Target, precorrin-4 methylase from Salinibacter (possibly a single domain): MGLIAGAKAPAQAQDASASFANIIVDREGPVFTICPIYALPDTAVASATELRYELTIEQVGISTARSRQSGSFVPEPGRTDTLSTVRIGGPADRLHIHLLVRRGDQIVEEVEEIVQDEDLSMPE

Starting antibody Fv, with heavy (HC) and light (LC) chains each numbered sequentially: VH: QVQLQQPGTDLVKPGASVKLSCKASGYTFMSVRMHWVKQRPGQGLEWIGNIFTFLESTNQNEKFKNKATLTVDKSSSTAYMHLSSLTSEDSAVYYCAIQHNFLRYWGQGTTLTVSS VL: DIVMTQSQKFMSTSVGDRVSVTCKASQNVGKYLAWYQQKPGQSPKALIYSASKRYSGVPDRFTGSGSGTDFTLTISDVQSEDLTEYFCEQYYSTTYTFGGGTKLEIK

Predicted complex (target, then binder):
Amino acid sequence: MGLIAGAKAPAQAQDASASFANIIVDREGPVFTICPIYALPDTAVASATELRYELTIEQVGISTARSRQSGSFVPEPGRTDTLSTVRIGGPADRLHIHLLVRRGDQIVEEVEEIVQDEDLSMPE
Amino acid sequence: QVQLQQPGTDLVKPGASVKLSCKASGYTFMSVRMHWVKQRPGQGLEWIGNIFTFLESTNQNEKFKNKATLTVDKSSSTAYMHLSSLTSEDSAVYYCAIQHNFLRYWGQGTTLTVSS
Amino acid sequence: DIVMTQSQKFMSTSVGDRVSVTCKASQNVGKYLAWYQQKPGQSPKALIYSASKRYSGVPDRFTGSGSGTDFTLTISDVQSEDLTEYFCEQYYSTTYTFGGGTKLEIK
Repeated sequence: MGLIAGAKAPAQAQDASASFANIIVDREGPVFTICPIYALPDTAVASATELRYELTIEQVGISTARSRQSGSFVPEPGRTDTLSTVRIGGPADRLHIHLLVRRGDQIVEEVEEIVQDEDLSMPE
Repeated sequence: QVQLQQPGTDLVKPGASVKLSCKASGYTFMSVRMHWVKQRPGQGLEWIGNIFTFLESTNQNEKFKNKATLTVDKSSSTAYMHLSSLTSEDSAVYYCAIQHNFLRYWGQGTTLTVSS
Repeated sequence: DIVMTQSQKFMSTSVGDRVSVTCKASQNVGKYLAWYQQKPGQSPKALIYSASKRYSGVPDRFTGSGSGTDFTLTISDVQSEDLTEYFCEQYYSTTYTFGGGTKLEIK
């Protein structure tokens, strides 16, 4: 089993519910690489609006560990921003990954991924 | 649902190069680690390397460091392996496979024949 | 690189028998061990992952065991279609490695 594919299929231009935030997960041996991303489409209106992300990762195994990081970014149309690249080492039974993107106090995107060694629910 | 399409055969001359392809469908290509595996006739499986499609970062068997180069074309959802300076030792079936920890989804393989 | 050793290249068995295929890793790979079956002219097919968990659709007669460095694939009540080749593989490292394979043959 292994990694959950966290990326979504590209939304069609008329899909009002399209999500720009995603969590890309990769495994390199005993290490998971987690890349929260924000991909603003070419057709978006350019803005200098600062956004803030918060990434929480919970490692579940013999014991539970939690980590959190945050940062700010200004998205631009037609660009994929890699908000962070986080490496989580050591064997774990499950990773629970939570990404929030906010404009001021307003949550504009929220993405959750669960990564398990033994069973992945594959999109499609 | 997940499918990896590889050409069935390829015939090339010694000293030439070849670019083997593996087209993925039924899966989001940007978030996979694609592996390549060699199998000579009557022999075992030999891991060549892999590439993470999003970052295009690679891990490779040292034996193939100067033989194989792994690339991706995200726009066509296709992984490539370039094999250089071909000899009869390169005659084999080459598989691509998608990693889900272990190698879960396999292509049907391309049979490469290097013949004068 | 982590060397995976399947010490027996060939094993003879009969339909209805119990047979065990062994695999040894040159260093601790935890439970990150898979077993593949390959029939002639076909792609490998996953049987066991995480050392002991059956992949979807794999018959109960296939059992994986072990952890760390010593691993075993056991086939109970061997069927004629099981007389083919088996490979172990570690996926602990950034560089994956296969064992050399074990072919099960009719006695």

All structures and binding effects described here are computed, not measured.

## Trial 1: HC N101L

HC N101, in CDR-H3, hydrogen-bonds to target R27 and packs against it. With leucine there, the design is a better predicted binder and becomes the reference. The pose shifts, and L101 lies against target V25, D26, F32 and V115. HC F102 picks up target R27, D117 and L120, while HC H100 leaves L120. Covering a largely hydrophobic patch of strand probably outweighs the lost hydrogen bond.

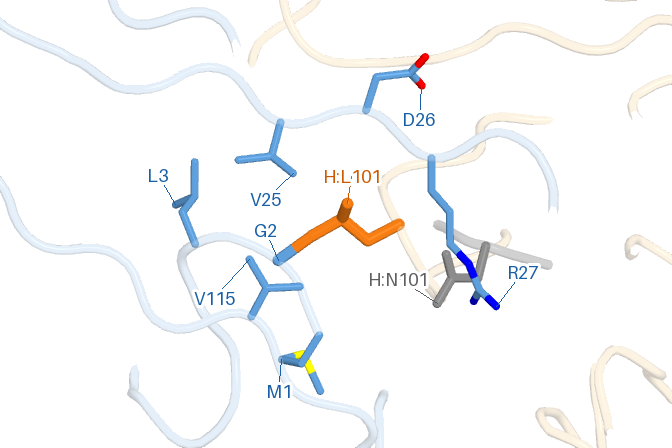
HC N101L near target V25, D26, R27 and V115, with the old binder laid onto the new pose, the old side chain gray, the new one orange and target residues blue. Only one of the repeated predictions is pictured each time, with dashes for its possible hydrogen bonds; the text follows the consensus of the predictions, so the two can differ.

## Trial 2: LC K53R

LC K53, in CDR-L2, rests against target D117. Arginine leaves predicted binding about the same and is not kept. R53 forms a salt bridge with target E118, but either positive side chain seems to suit this acidic loop.

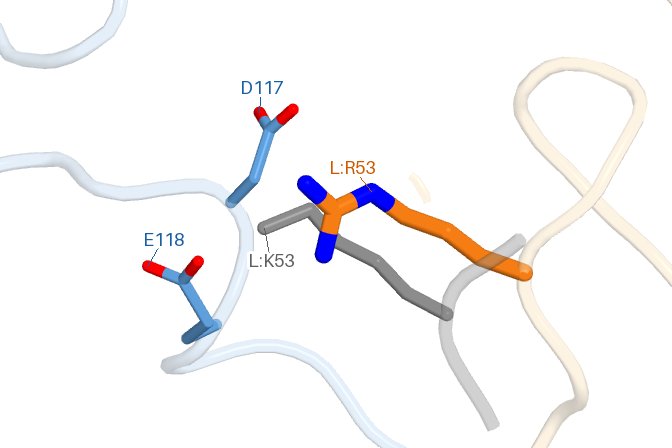
LC K53R beside target D117 and E118.

## Trial 3: HC N59Y

HC N59, in CDR-H2, hydrogen-bonds to target E28. The tyrosine variant is a poorer predicted binder. Y59 packs on E28 without the hydrogen bond, and in the shifted pose HC R33 loses its packing on E28 and HC L101 leaves target V25 and V115. New contacts elsewhere, including HC F54 with target T80, apparently do not compensate. The compact amide may fit better beside this carboxylate.

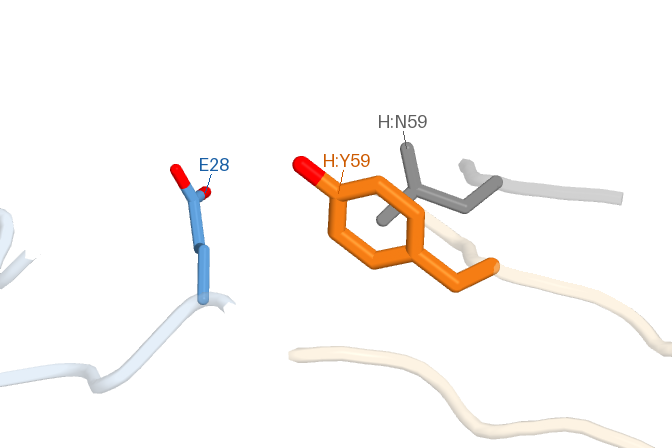
HC N59Y beside target E28.

## Trial 4: HC F54L

HC F54, in CDR-H2, sits on target I24, C35 and I37. Leucine makes a better predicted binder, and the reference now carries HC N101L and F54L. L54 touches the same residues. The pose adjusts, bringing HC M30 onto target T80, while HC F102 and L103 leave target L120. A smaller aliphatic side chain may settle into this hydrophobic surface more easily than a rigid ring.

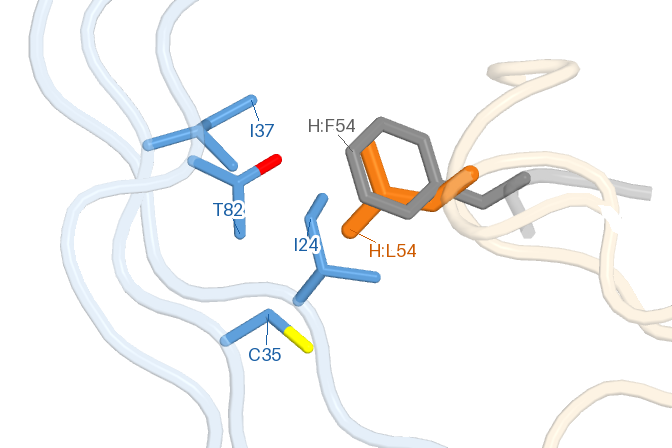
HC F54L among target I24, C35, I37 and T82.

## Trial 5: LC T94Q

LC T94, in CDR-L3, packs against target E28. The glutamine variant is neither a better nor a poorer predicted binder, so threonine stays. Q94 keeps the packing and hydrogen-bonds to E28, as does LC Y96 after a shift that takes HC L101 off target V25. Extra hydrogen bonds may add little at a carboxylate that already has partners.

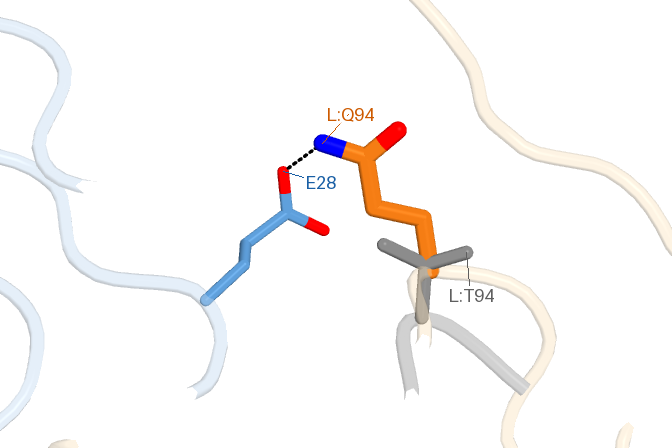
LC T94Q beside target E28.

## Trial 6: HC F52D

HC F52, in CDR-H2, lies across target I24 and D26. Aspartate gives a much poorer predicted binder. No reliable pose emerges, so the new contacts are unknown. The mutation probably both removes hydrophobic cover from I24 and brings a repelling charge close to D26.

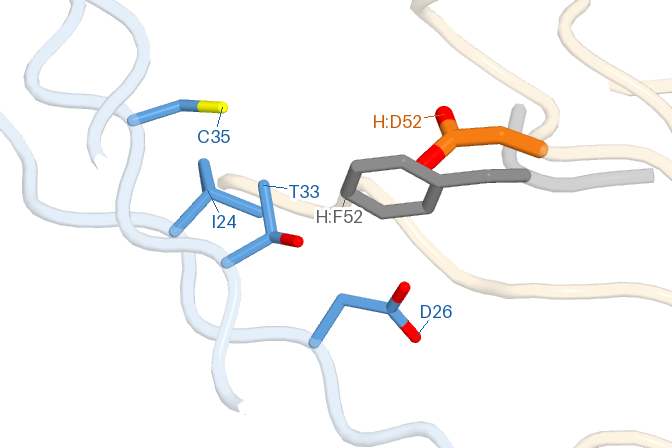
HC F52D, with the variant laid onto the earlier pose, near target I24, D26, T33 and C35.

## Trial 7: LC Y96F

LC Y96, in CDR-L3, only grazes target R27 and E28. Without its hydroxyl, the design is a much poorer predicted binder. F96 makes no consistent target contact. The pose moves, HC L101 leaves target V25, and HC Y105 hydrogen-bonds to the backbone of target P123. These changes hardly explain so large a drop, though the hydroxyl may help organize the polar groups around R27 and E28.

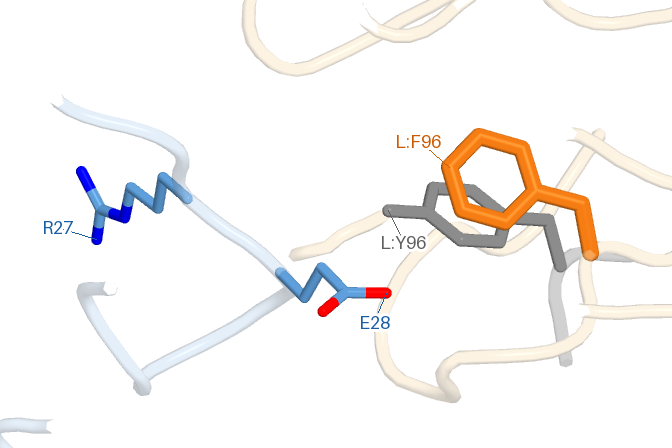
LC Y96F near target R27 and E28.

## Trial 8: HC S31I

HC S31, in CDR-H1, touches target I24. The isoleucine variant is a much poorer predicted binder. I31 still reaches I24, but the antibody adopts a different pose. A hydrophobic side chain branched so close to the backbone may be hard to accommodate in the original arrangement.

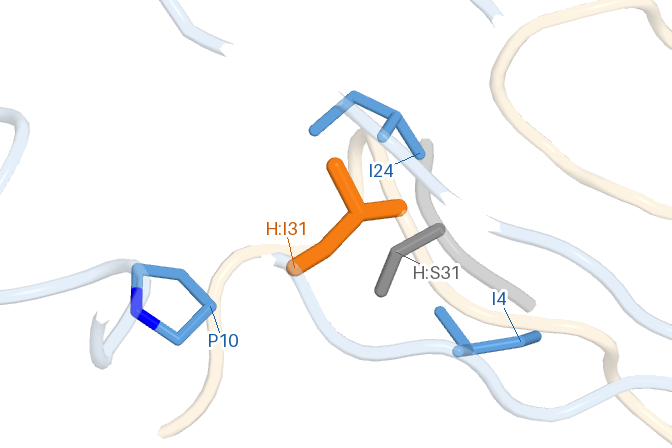
HC S31I with target I4, P10 and I24.

## Trial 9: LC S50K

LC S50, in CDR-L2, makes marginal contact with target E118. Lysine yields a poorer predicted binder. K50 forms a salt bridge with target D117 and packs on E118, but the pose shifts and LC K53 loses E118. LC Y32 also leaves target G29, and HC L101 trades target V25 for R27. The new charge pair seems to cost more in existing packing than it returns.

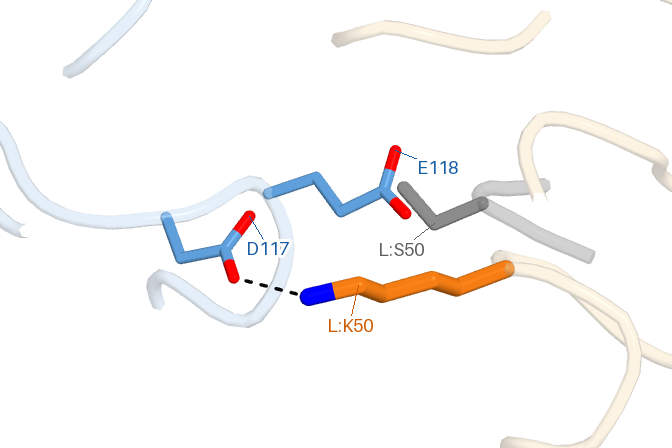
LC S50K beside target D117 and E118.

## Trial 10: LC Y55M

LC Y55, at the edge of CDR-L2, has no consistent contact with the target. With methionine, the design is a poorer predicted binder. M55 makes no lasting contact either, yet the pose moves: LC Y32 loses target G29 and P30, and HC L101 leaves target V25, while LC K31 gains a salt bridge to target E118. The effect is presumably indirect, perhaps through support of neighboring loops.

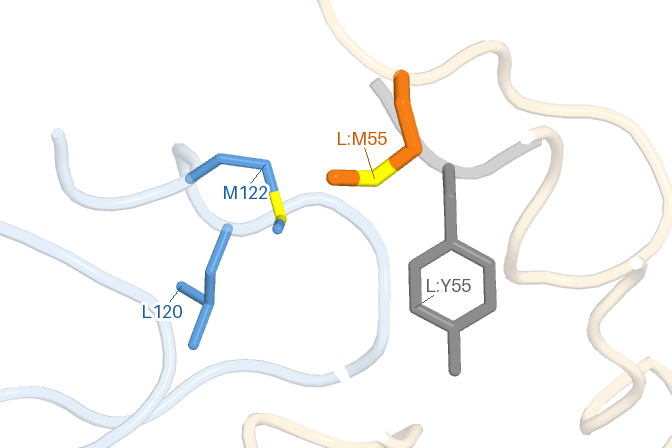
LC Y55M with target L120 and M122.

## Trial 11: LC Y32S

LC Y32, in CDR-L1, hydrogen-bonds to target R27 and packs on the loop at G29 and P30. Serine makes a poorer predicted binder. S32 only brushes R27, and LC Y92 also loses target P30 as the pose shifts. Serine is probably too short to replace either the ring's packing or its hydroxyl's reach.

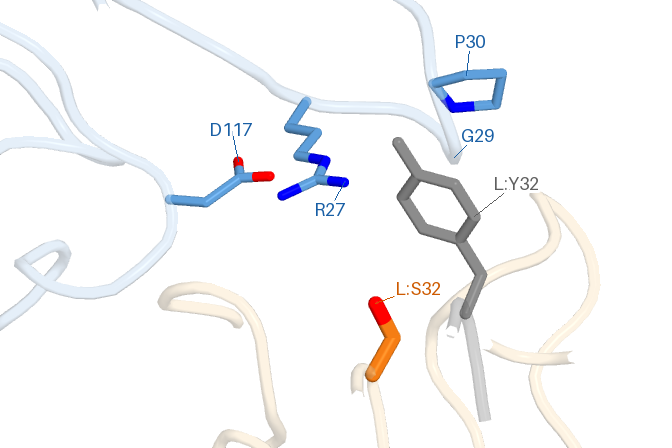
LC Y32S near target R27, G29, P30 and D117.

## Trial 12: HC M30F

HC M30, in CDR-H1, packs against target T80. The phenylalanine variant is a poorer predicted binder. F30 lies on target I24 instead, a residue that HC S31, F52 and L54 already cover. Flexible methionine may be better at extending the interface toward T80.

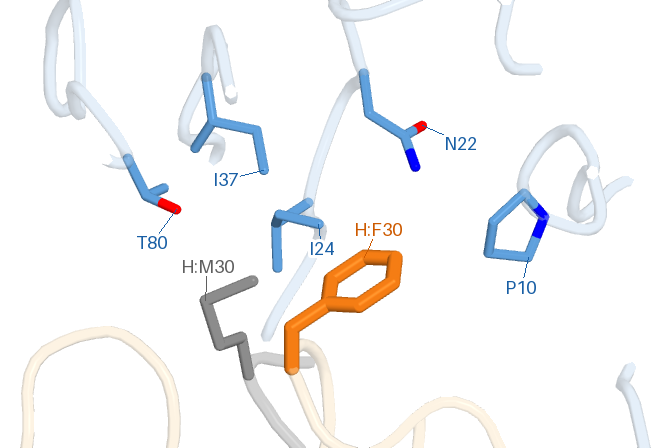
HC M30F near target I24, I37 and T80.

## Trial 13: LC S56A

LC S56, in CDR-L2, makes no lasting target contact. Alanine gives a comparable predicted binder and is not carried forward. A56 skims target M122, P123 and E124, and a pose shift takes LC K53 off target E118. This peripheral position seems to depend little on its hydroxyl.

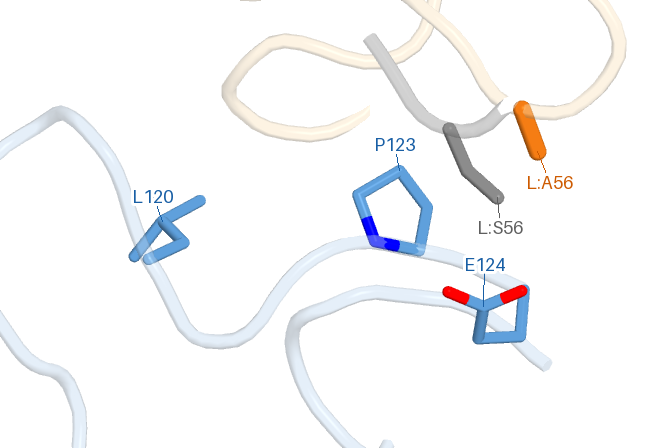
LC S56A near target L120, P123 and E124.

## Trial 14: LC Y91D

LC Y91, in CDR-L3, has only slight contact with target G29. The aspartate variant is a better predicted binder and becomes the reference, retaining both HC leucines. D91 forms a salt bridge with target R27 and a backbone-to-backbone hydrogen bond with G29. In the adjusted pose, HC L101 regains target D26 and hydrogen-bonds through its backbone to R27. Replacing a little-used ring with a countercharge for the arginine is the likely benefit.

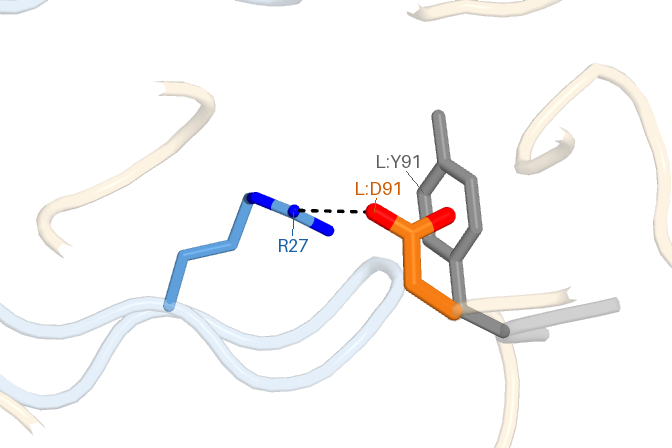
LC Y91D beside target R27.

## Trial 15: LC Y55A

LC Y55 still has no consistent target contact in this reference. Cutting it back to alanine produces a much poorer predicted binder. A55 makes no steady contact, but the pose shifts and HC L101 comes away from target V25, D26 and F32. Bulk at LC position 55 may help hold CDR-H3 against that patch.

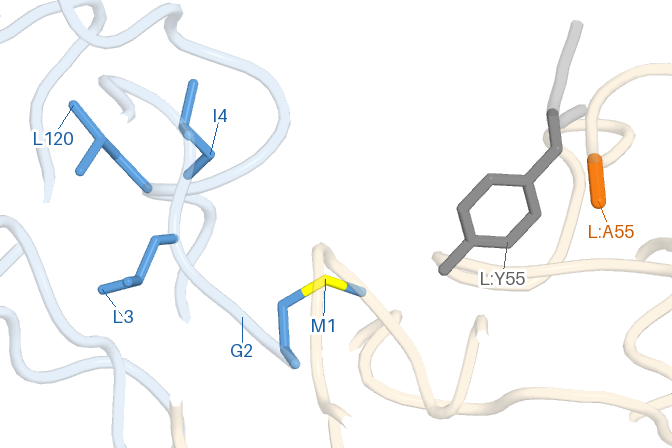
LC Y55A with target M1 through I4 and L120.

## Trial 16: LC Y55M

Methionine again replaces LC Y55, which has no stable target partner, now alongside LC D91. This time the design is an equally good predicted binder, and tyrosine stays. The pose shifts, and M55 again lacks steady target contact. Methionine may supply enough of the bulk that alanine lacks, provided that D91 anchors target R27. The contrast with trial 10 shows that a mutation's predicted effect can depend on its background.

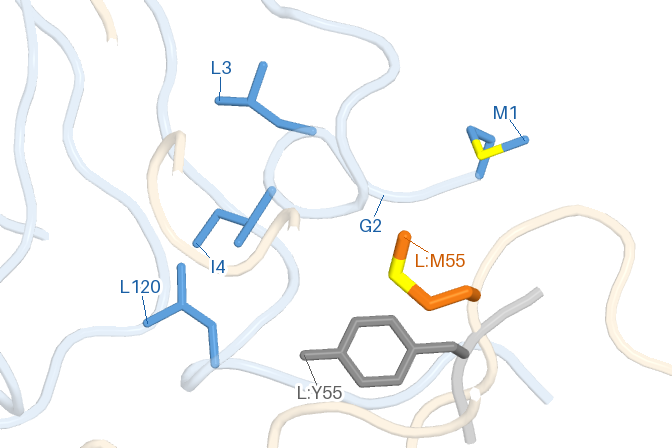
LC Y55M with target M1 through I4 and L120.

## Trial 17: HC S31H

HC S31 still rests against target I24. Histidine leaves predicted binding essentially unchanged, so the reference stands. H31 also packs on I24. Since this larger residue is tolerated, isoleucine's cost in trial 8 may reflect branching or hydrophobicity more than size, although the two were tried on different references.

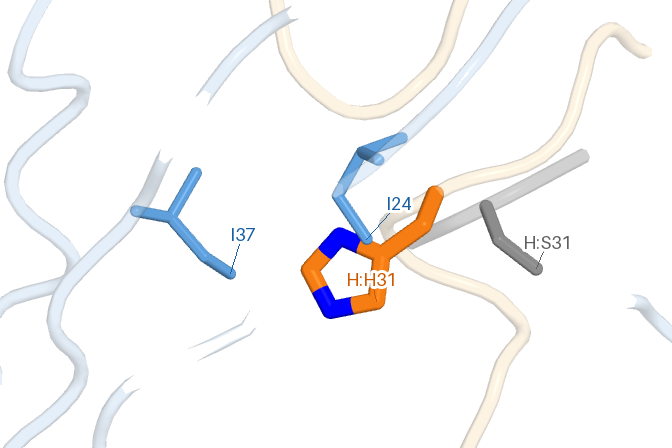
HC S31H near target I24 and I37.

## The resulting design

The best design is the reference from trial 14, carrying HC N101L, HC F54L and LC Y91D. It is a much better predicted binder than the starting antibody, and its interface is modelled with confidence.

Final sequence: VH: QVQLQQPGTDLVKPGASVKLSCKASGYTFMSVRMHWVKQRPGQGLEWIGNIFTLLESTNQNEKFKNKATLTVDKSSSTAYMHLSSLTSEDSAVYYCAIQHLFLRYWGQGTTLTVSS VL: DIVMTQSQKFMSTSVGDRVSVTCKASQNVGKYLAWYQQKPGQSPKALIYSASKRYSGVPDRFTGSGSGTDFTLTISDVQSEDLTEYFCEQDYSTTYTFGGGTKLEIK

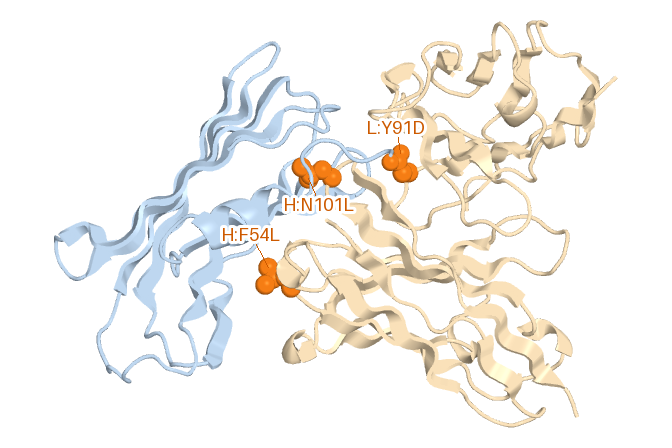
The whole final complex, with the target pale blue, the binder pale orange and the side chains that differ from the start as orange spheres.

## What the predictions favor

The interface centers on the target strand from I24 to E28 and the loop that follows. The predictions favor hydrophobic side chains on its nonpolar patches: leucine at HC 101 against target V25 and F32, leucine over phenylalanine at HC 54 against I24, C35 and I37, and phenylalanine retained at HC 52. HC M30 extends this surface to target T80, while HC F102 and L103 cover target L120.

The strand's charges are best met by complementary partners. Aspartate at LC 91 pairs with target R27, HC R33 bridges target D26 and E28, and HC N59 hydrogen-bonds to E28. Tyrosine is favored at LC 32, against target G29 and P30, and at LC 96, where the hydroxyl matters despite little direct contact. LC 55 appears to need a large side chain for indirect support.

The predictions argue against aspartate at HC 52, isoleucine at HC 31, the aromatic replacements tried at HC 30 and 59, and very small residues at LC 32 and 55. New salt bridges to the target's D117–E118 loop and extra hydrogen bonds to E28 bring no predicted gain, and lysine at LC 50 is best avoided, probably because it disturbs the packing already in place.